User: The target is an SCP2 domain-containing protein from the Terrabacteria group, possibly just one domain of it.

Target sequence: MSKLNEKTVKEIWEEVEIVLNANPVPFQDMNIVYQFELSGDDGGTYQLAFSGGSAKVLYEAVEEPQCTLKMKVSDFRKFLQGSINSTTAFMMGKLKIEGSIGQALKLDKLLGQYEL

Starting nanobody, numbered sequentially: QVQLQESGGGLVQAGGSLRLSCAASGTMSNILAVGWYRQAPGKERELVAGILDYTSISYADSVKSRFTISRDNAKNTVYLQMNSLKPEDTAVYYCAASLYKNVNKLYWGQGTQVTVSS

Computed backbone of the complex, before any changes:
């Protein structure tokens, strides 16, 4: 696992975008915008947009999202590092979901195919 | 809404087994997530095992390989098979669930006591 706890959230999103686009096959047919609302130090609102076989990170809310995920920055880092899984994060109230739960589940399965 | 009722708790010697059941009643709705939590005296409630959308399963490190969570969709019942029980597993065990209609809301059972004697 990379040392994500030493990177800013923006640096993390840059790496996520690179990793996803290095293998677009799992999201090739997706056309959806996910919004991430990260609270705490180094927080912010980010969007992960899938369209046309590419993944793009937006560093502010510019698109209409179908699914919004809310968590602390600290929990976001743990999730990407594999220190906490999505089931634990959700069941412990560390992850809140607004909008399409089906799309949130699809994203969880998608991200599990990548080493972030 | 959903109402949850735990059963199967009791007193067991270390090394023994118990099977907890959690029956859902009240609202005939789709359950998105379901889990077992426990709270020992003087400690915070912790997630023991959880299932998200039937396929994403998580266990606390302290119970991995010893406990198994399962879900019987037809009976609207969740189980926790607890093997190789230790005195430190002594706690009140709670079932909780969230529904697809209101995913961020957990509904809780009343709890069932599990006591593991040495």
């Amino acid at each position: 696992m990379s040392k994500l706890n030493e990177k800013t959230v923006k640096e993390i999103w840059e790496e996520v975008e690179i990793v996803l686009n290095a293998n677009p096959v799992p999201f090739q047919d997706m056309n959806i915008v996910y919004q991430f609302e990260l609270s705490g130090d180094d927080g912010g609102t980010y969007q992960l947009a899938f369209s046309g076989g590419s993944a793009k990170v937006l560093y502010e809310a510019v698109e209409e999202p179908q699914c919004t995920l809310k968590m602390k920055v600290s929990d976001f880092r743990k999730f990407l590092q594999g220190s906490i899984n999505s089931t634990t994060a959700f069941m412990m109230g560390k992850l809140k979901i607004e909008g399409s739960i089906g799309q949130a589940l699809k994203l969880d399965k998608l991200l599990g195919q990548y080493e972030l | 809404q959903v109402q949850l009722q735990e059963s199967g708790g009791g007193l067991v010697q270390a090394g023994g087994s118990l099977r907890l059941s959690c029956a859902a009643s009240g609202t005939m709705s789709n359950i998105l997530a379901v889990g077992w939590y426990r709270q020992a005296p003087g400690k915070e409630r912790e997630l023991v095992a959880g299932i998200l959308d039937y396929t994403s399963i998580s266990y606390a490190d302290s119970v991995k390989s010893r406990f198994t969570i399962s879900r019987d969709n037809a009976k609207n019942t969740v189980y926790l098979q607890m093997n190789s029980l230790k005195p430190e597993d002594t706690a009140v065990y709670y079932c909780a669930a969230s529904l697809y209609k209101n995913v961020n809301k957990l509904y809780w059972g009343q709890g069932t006591q599990v006591t593991v004697s040495s």

Reply: Nothing here is measured in a lab: every structure and every outcome is a computed prediction.

User: The first design introduces D53->F and L106->F into the nanobody. What happens to binding?

Reply: Predicted binding increases. In CDR2, D53 meets only the target's L105, whereas F53 covers both I101 and L105, although the binder's L52 loses L105. In CDR3, L106 grazes the target's M91, while F106 rests against F90 and M91. Aromatic rings plausibly suit these hydrophobic helix surfaces, but neither swap can be credited alone. Both carry forward in the incumbent, the best design so far.

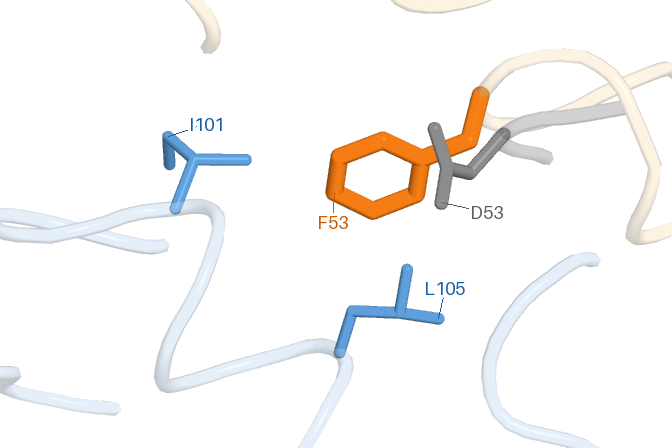
D53->F beside target I101 and L105, with the old side chain gray, the new one orange and target residues blue. Only one of the repeated predictions is pictured each time, with dashes for its possible hydrogen bonds; a bond that most other predictions lack is treated as absent in the text.

User: Up, down, or flat: binding after S56->N and V103->P?

Reply: Flat, by prediction. S56 in CDR2 only brushes the target's T87 and L105, while N56 hydrogen-bonds to D108 and, through its backbone, to T87. In CDR3, proline keeps valine's contact with target I101 but gives up I97, and the binder's Y100 gains I101. Gains and losses may cancel. The incumbent stays.

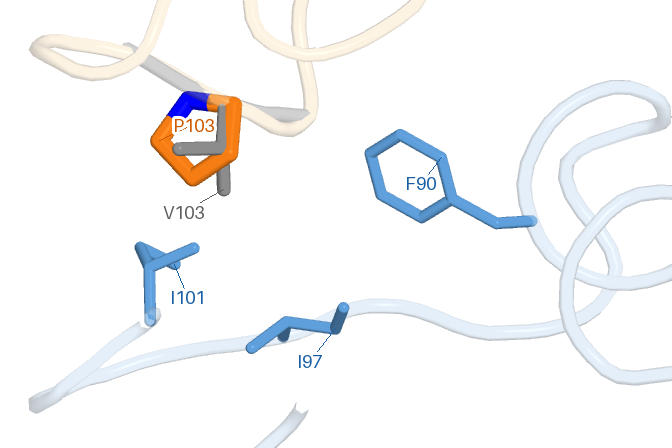
V103->P with target F90, I97 and I101.

User: Does pairing V103->P with V34->I make the nanobody bind better?

Reply: Yes, modelled binding goes up. Position 34 in CDR1 only skims target M91 with either side chain. P103 again keeps I101 and drops I97. Elsewhere, the binder's F53 gains A104, Y100 gains I101, and the S56 backbone hydrogen-bonds to T87. Proline may stiffen CDR3 and isoleucine may adjust the nanobody's internal packing, but their shares are unresolved. This becomes the incumbent, with both swaps kept.

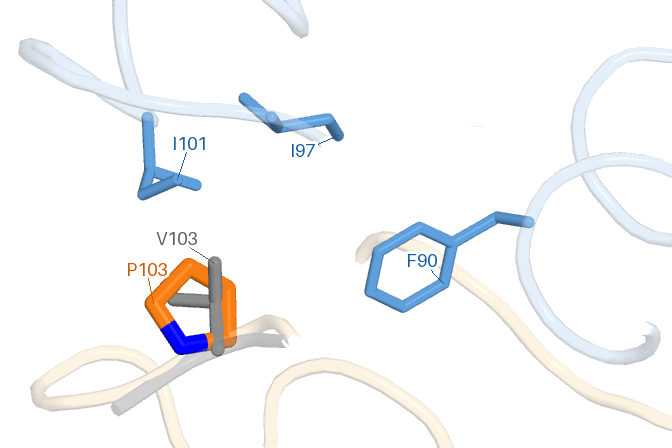
V103->P alongside target F90, I97 and I101.

User: What happens to binding with L52->N and P103->F?

Reply: It is predicted to fall sharply. L52 in CDR2 lies against the target's T87 and F90; asparagine hydrogen-bonds to T87 but abandons F90. F103 reaches F90 and I97 as well as I101. Despite that and other new contacts, the binder's F53 loses A104, S58 stops leaning on T87, and N104 loses K96. A polar group may suit position 52 poorly, or the new ring may displace its neighbors. Neither swap is kept.

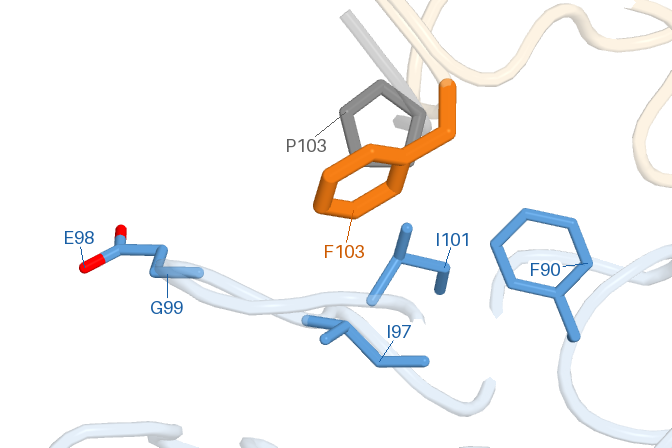
P103->F with target F90, I97, E98, G99 and I101.

User: S56->N with N102->D: up, down, or flat?

Reply: Down, in the prediction. S56's backbone hydrogen bond to target T87 disappears, and N56 lies against L105 instead. The binder's position 102, in CDR3, has no lasting target contact either way. The lost bond or the added charge could matter, though N56 made that bond in an earlier design, so asparagine does not rule it out. The incumbent holds.

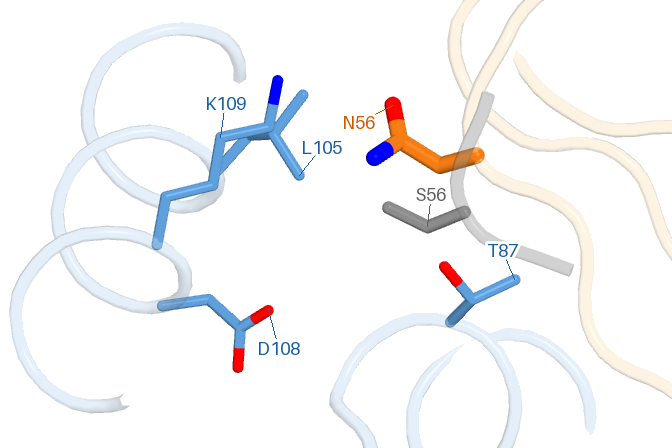
S56->N near target T87, L105, D108 and K109.

User: Do S58->D and K101->S improve binding?

Reply: No, predicted binding stays about the same. In CDR2, aspartate preserves serine's hydrogen bonds to the target's N85 and T88 and its contact with T87, and also nestles against N85. Either short polar side chain seems to serve at this helix end. The binder's position 101, in CDR3, stays clear of the target as lysine or serine. The incumbent is unchanged.

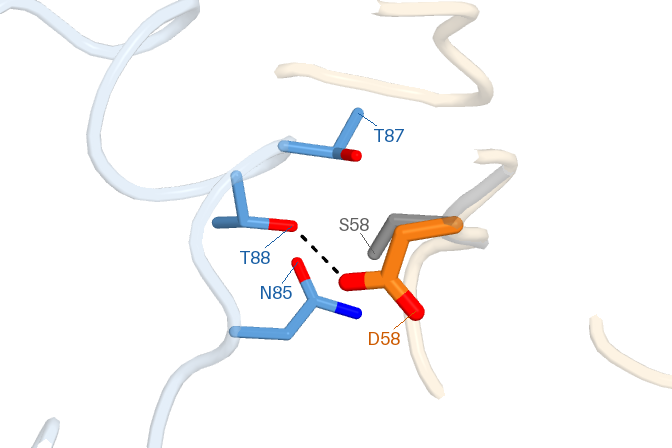
S58->D with target N85, T87 and T88.

User: Next come A33->H and F53->W. What happens to binding?

Reply: Computed binding drops steeply. Histidine in CDR1 touches the same target residues as alanine, F90 and M91. W53 keeps L105 but exchanges I101 and A104 for G102. The binder's L47 loses T88, and the hydrogen bonds from S56 to T87 and S58 to N85 vanish. Both side chains grow, so crowding may shift the nanobody. Both swaps are dropped.

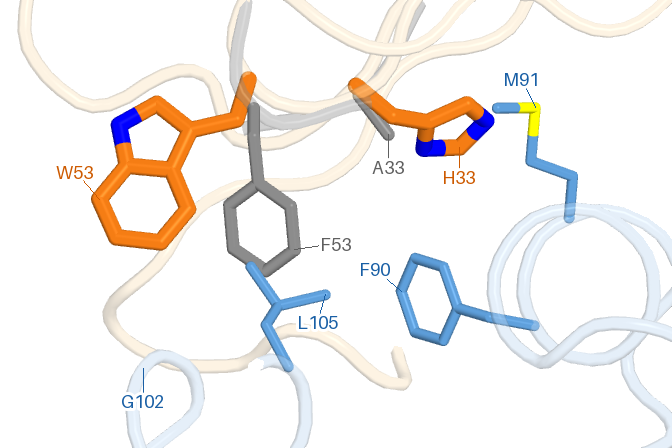
F53->W and A33->H with target F90, M91, G102 and L105, the old binder laid onto the new pose.

User: Up, down, or flat after G50->E and Y100->Q?

Reply: Far down, as predicted, and with no reliable placement on the target, the new contacts are unknown. In the incumbent, G50 in CDR2 sits just beside target T87 and M91, and Y100 in CDR3 covers I101. Glutamate may force a charge into a tight space, while glutamine removes an aromatic surface. The incumbent stays.

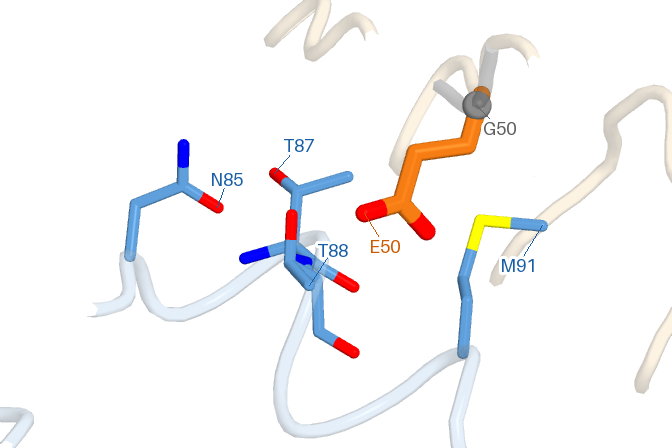
G50->E with target N85, T87, T88 and M91, the variant laid onto the earlier design's pose.

User: Is binding better with L32->G and F53->W?

Reply: No, it is expected to be much worse. L32 in CDR1 bridges the target's F90 and I101; glycine only grazes I101, probably leaving a gap. W53 retains just L105. The binder's A33 loses M91 and S58 loses its bond to N85, and gains such as L52 reaching I101 apparently cannot compensate. Tryptophan again misses I101 and A104, though again alongside another swap. Neither is adopted.

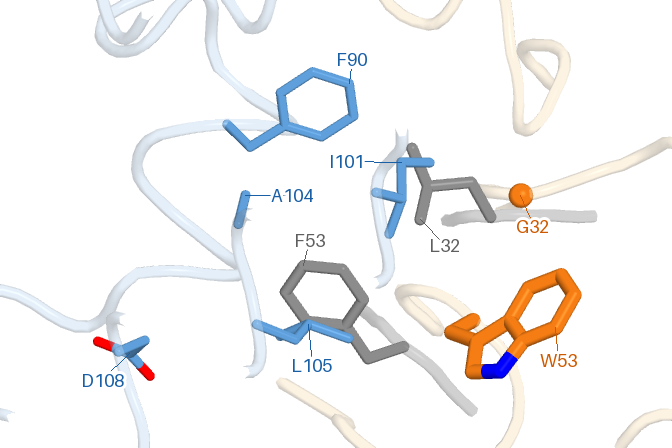
F53->W and L32->G with target F90, I101, A104, L105 and D108.

User: How does binding respond to G50->W and F53->Y?

Reply: Predicted binding decreases greatly. W50 presses against target T87 and M91, which glycine hardly reaches. Y53 keeps I101 and L105 and hydrogen-bonds to the G102 backbone, but loses A104. Although the binder's Y37 gains M92 and L52 gains L105, both A33 and L52 leave F90, and L32 leaves I101. The bulky tryptophan may wedge the hydrophobic surfaces apart. The incumbent remains.

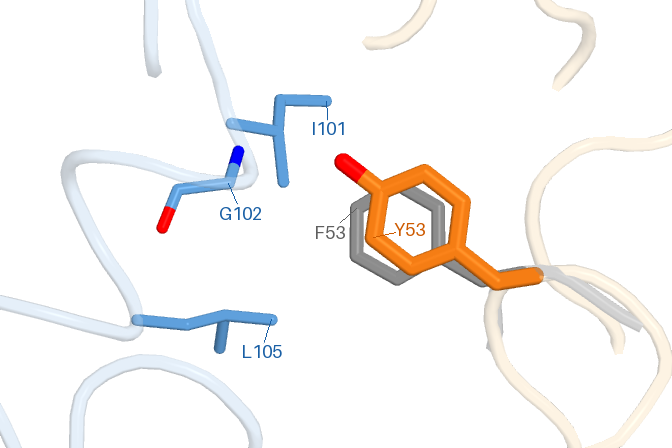
F53->Y with target I101, G102 and L105, the old binder laid onto the new pose.

User: L52->M plus F53->D: up, down, or flat?

Reply: Down, according to the prediction. Methionine keeps leucine's contacts with target T87 and F90 and adds L105. Aspartate, the starting residue at 53, holds only L105, giving up I101 and A104. The binder's Y100 also loses I101, and the S56 bond to T87 and S58 bond to N85 break. A short charged group is probably poor cover for this hydrophobic helix. Neither swap carries forward.

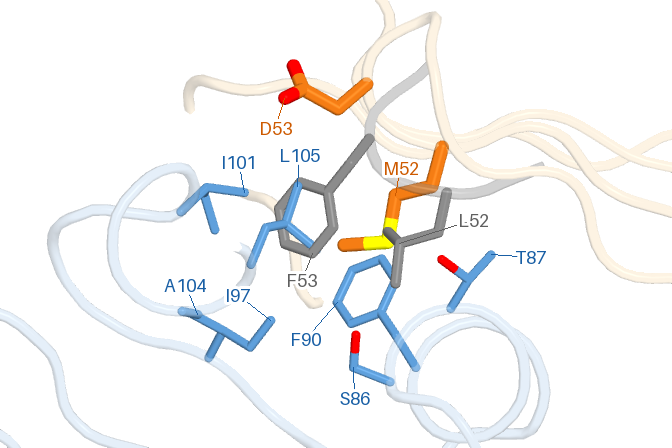
L52->M and F53->D with target S86, T87, F90, I97, I101, A104 and L105.

User: Do L32->I and F106->I strengthen binding?

Reply: No, modelled binding is far weaker. I32 meets the target's F90 and I101 just as leucine does. I106 loses F90 and only skims M91, although the binder's S98 picks up F90. Losing the ring is the more visible explanation, but isoleucine's different branching at 32 could also contribute. The incumbent stands.

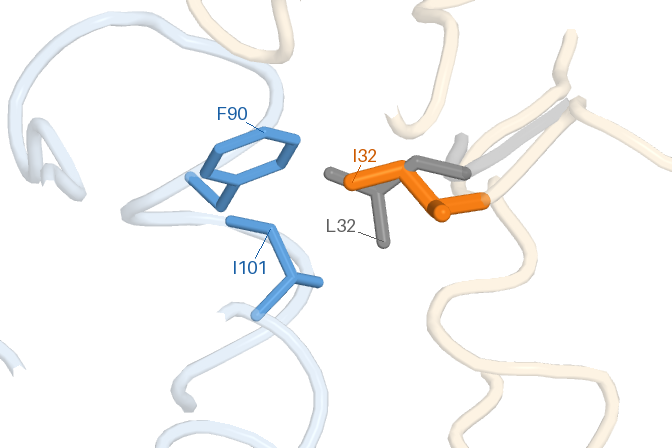
L32->I with target F90 and I101.

User: What do L52->I and Y100->H do to binding?

Reply: They bring a large predicted decrease. I52 still touches target T87 and F90, but the smaller, more polar H100 lets go of I101 and finds no steady partner. The binder's F53 loses A104, and the S56 bond to T87 and S58 bond to N85 disappear. Uncovering I101 or nudging CDR2 could be responsible. Both swaps are discarded.

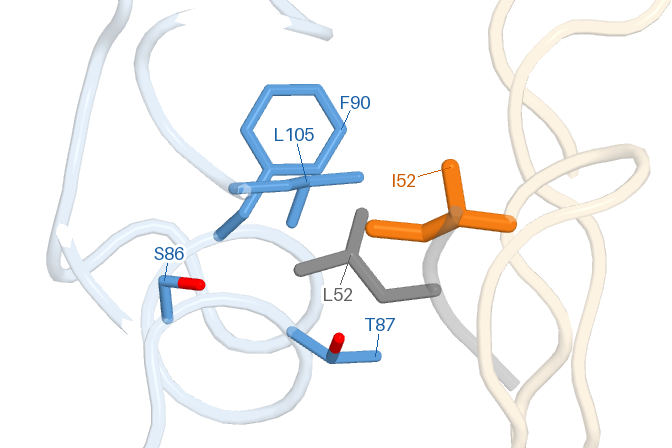
L52->I with target S86, T87, F90 and L105.

User: Up, down, or flat with G50->Q and F106->I?

Reply: Sharply down, by prediction, and the complex is too uncertain to read contacts from. Glutamine adds bulk where G50 approaches target T87 and M91, while isoleucine removes the ring lying on F90 and M91. Every replacement of G50 so far accompanies a large predicted loss, suggesting little room there, though none comes alone. The incumbent is retained.

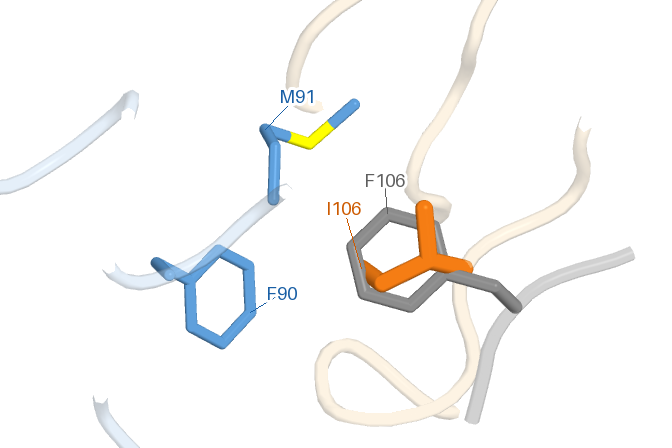
F106->I with target F90 and M91.

User: Does the nanobody bind better with S58->P and N104->L?

Reply: No, computed binding is much worse, with no dependable docked arrangement. In the incumbent, S58 hydrogen-bonds to target N85 and T88, while N104 in CDR3 lies along K96 and bonds to the backbone of I97, on a target strand. Neither new side chain can form hydrogen bonds, and proline may distort CDR2, so both polar anchors are plausibly lost. The incumbent stays.

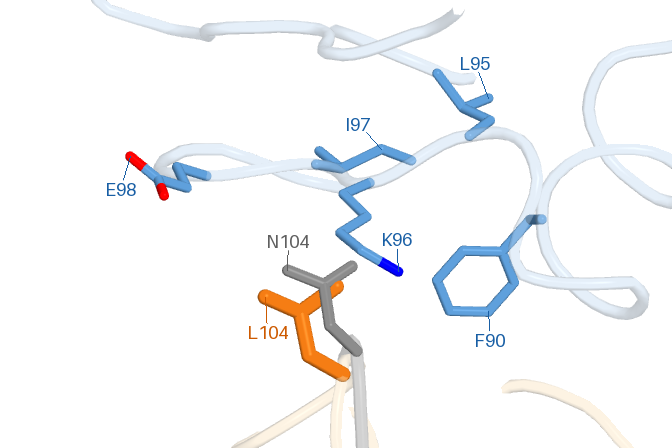
N104->L with target F90, L95, K96, I97 and E98.

User: What happens to binding after F53->L and F106->Y?

Reply: Predicted binding falls a long way. L53 keeps target I101 and L105 but misses A104, and Y106 only brushes F90 and M91. The binder's L52 gains I101 and L105, and S56 bonds differently to T87, but A33 loses F90 and S58 loses N85. Leucine offers less surface, and tyrosine's hydroxyl may fit poorly among hydrophobic neighbors. Neither swap is kept.

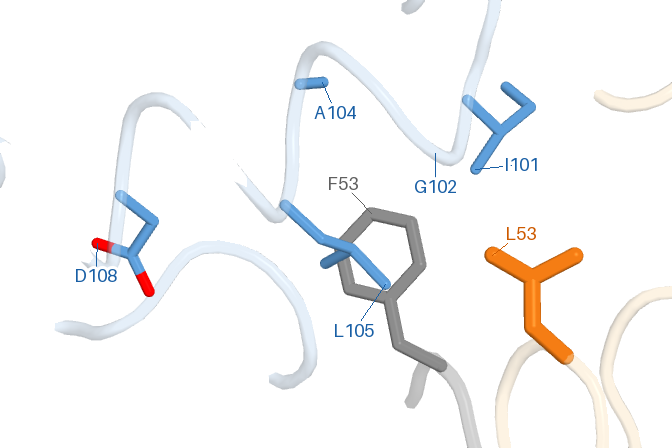
F53->L with target I101, G102, A104, L105 and D108.

User: Which design is best overall, and what does this target want from a binder?

Reply: The best carries V34->I, D53->F, V103->P and L106->F. It is predicted to bind better than the start, with a confidently modelled interface.

Final sequence: QVQLQESGGGLVQAGGSLRLSCAASGTMSNILAIGWYRQAPGKERELVAGILFYTSISYADSVKSRFTISRDNAKNTVYLQMNSLKPEDTAVYYCAASLYKNPNKFYWGQGTQVTVSS

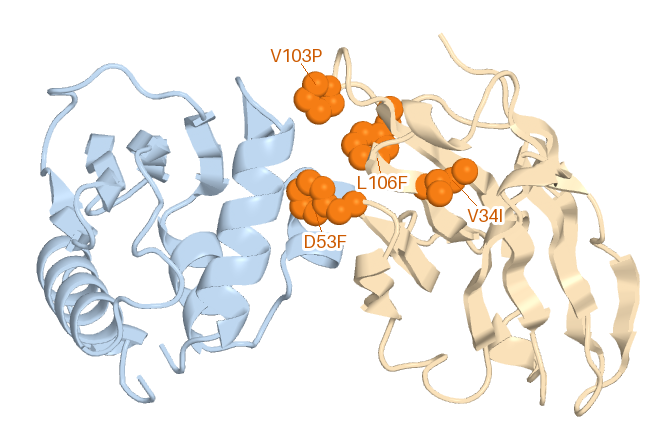
The whole final complex, with the target pale blue, the binder pale orange and side chains that differ from the start as orange spheres.

The predictions favor close hydrophobic cover of the target's F90, M91, I101 and L105. On the binder, that means phenylalanine at 53 and 106, leucine at 32 and 52, a small alanine at 33, and Y100 and P103 against target I101. In the framework, L47 meets the target's T88, M91 and M92, and Y37 bonds to the M91 backbone.

Around that patch, they favor polar anchors: serine or aspartate at binder position 58 for target N85 and T88, the S56 backbone for T87, and N104 for the I97 backbone.

They disfavor bulk at binder positions 33 and 50, replacing either phenylalanine, altering L32 or Y100, making 52 polar, and stripping the hydrogen-bonding groups from 58 and 104. Because the swaps all come in pairs, each single-position preference remains an inference.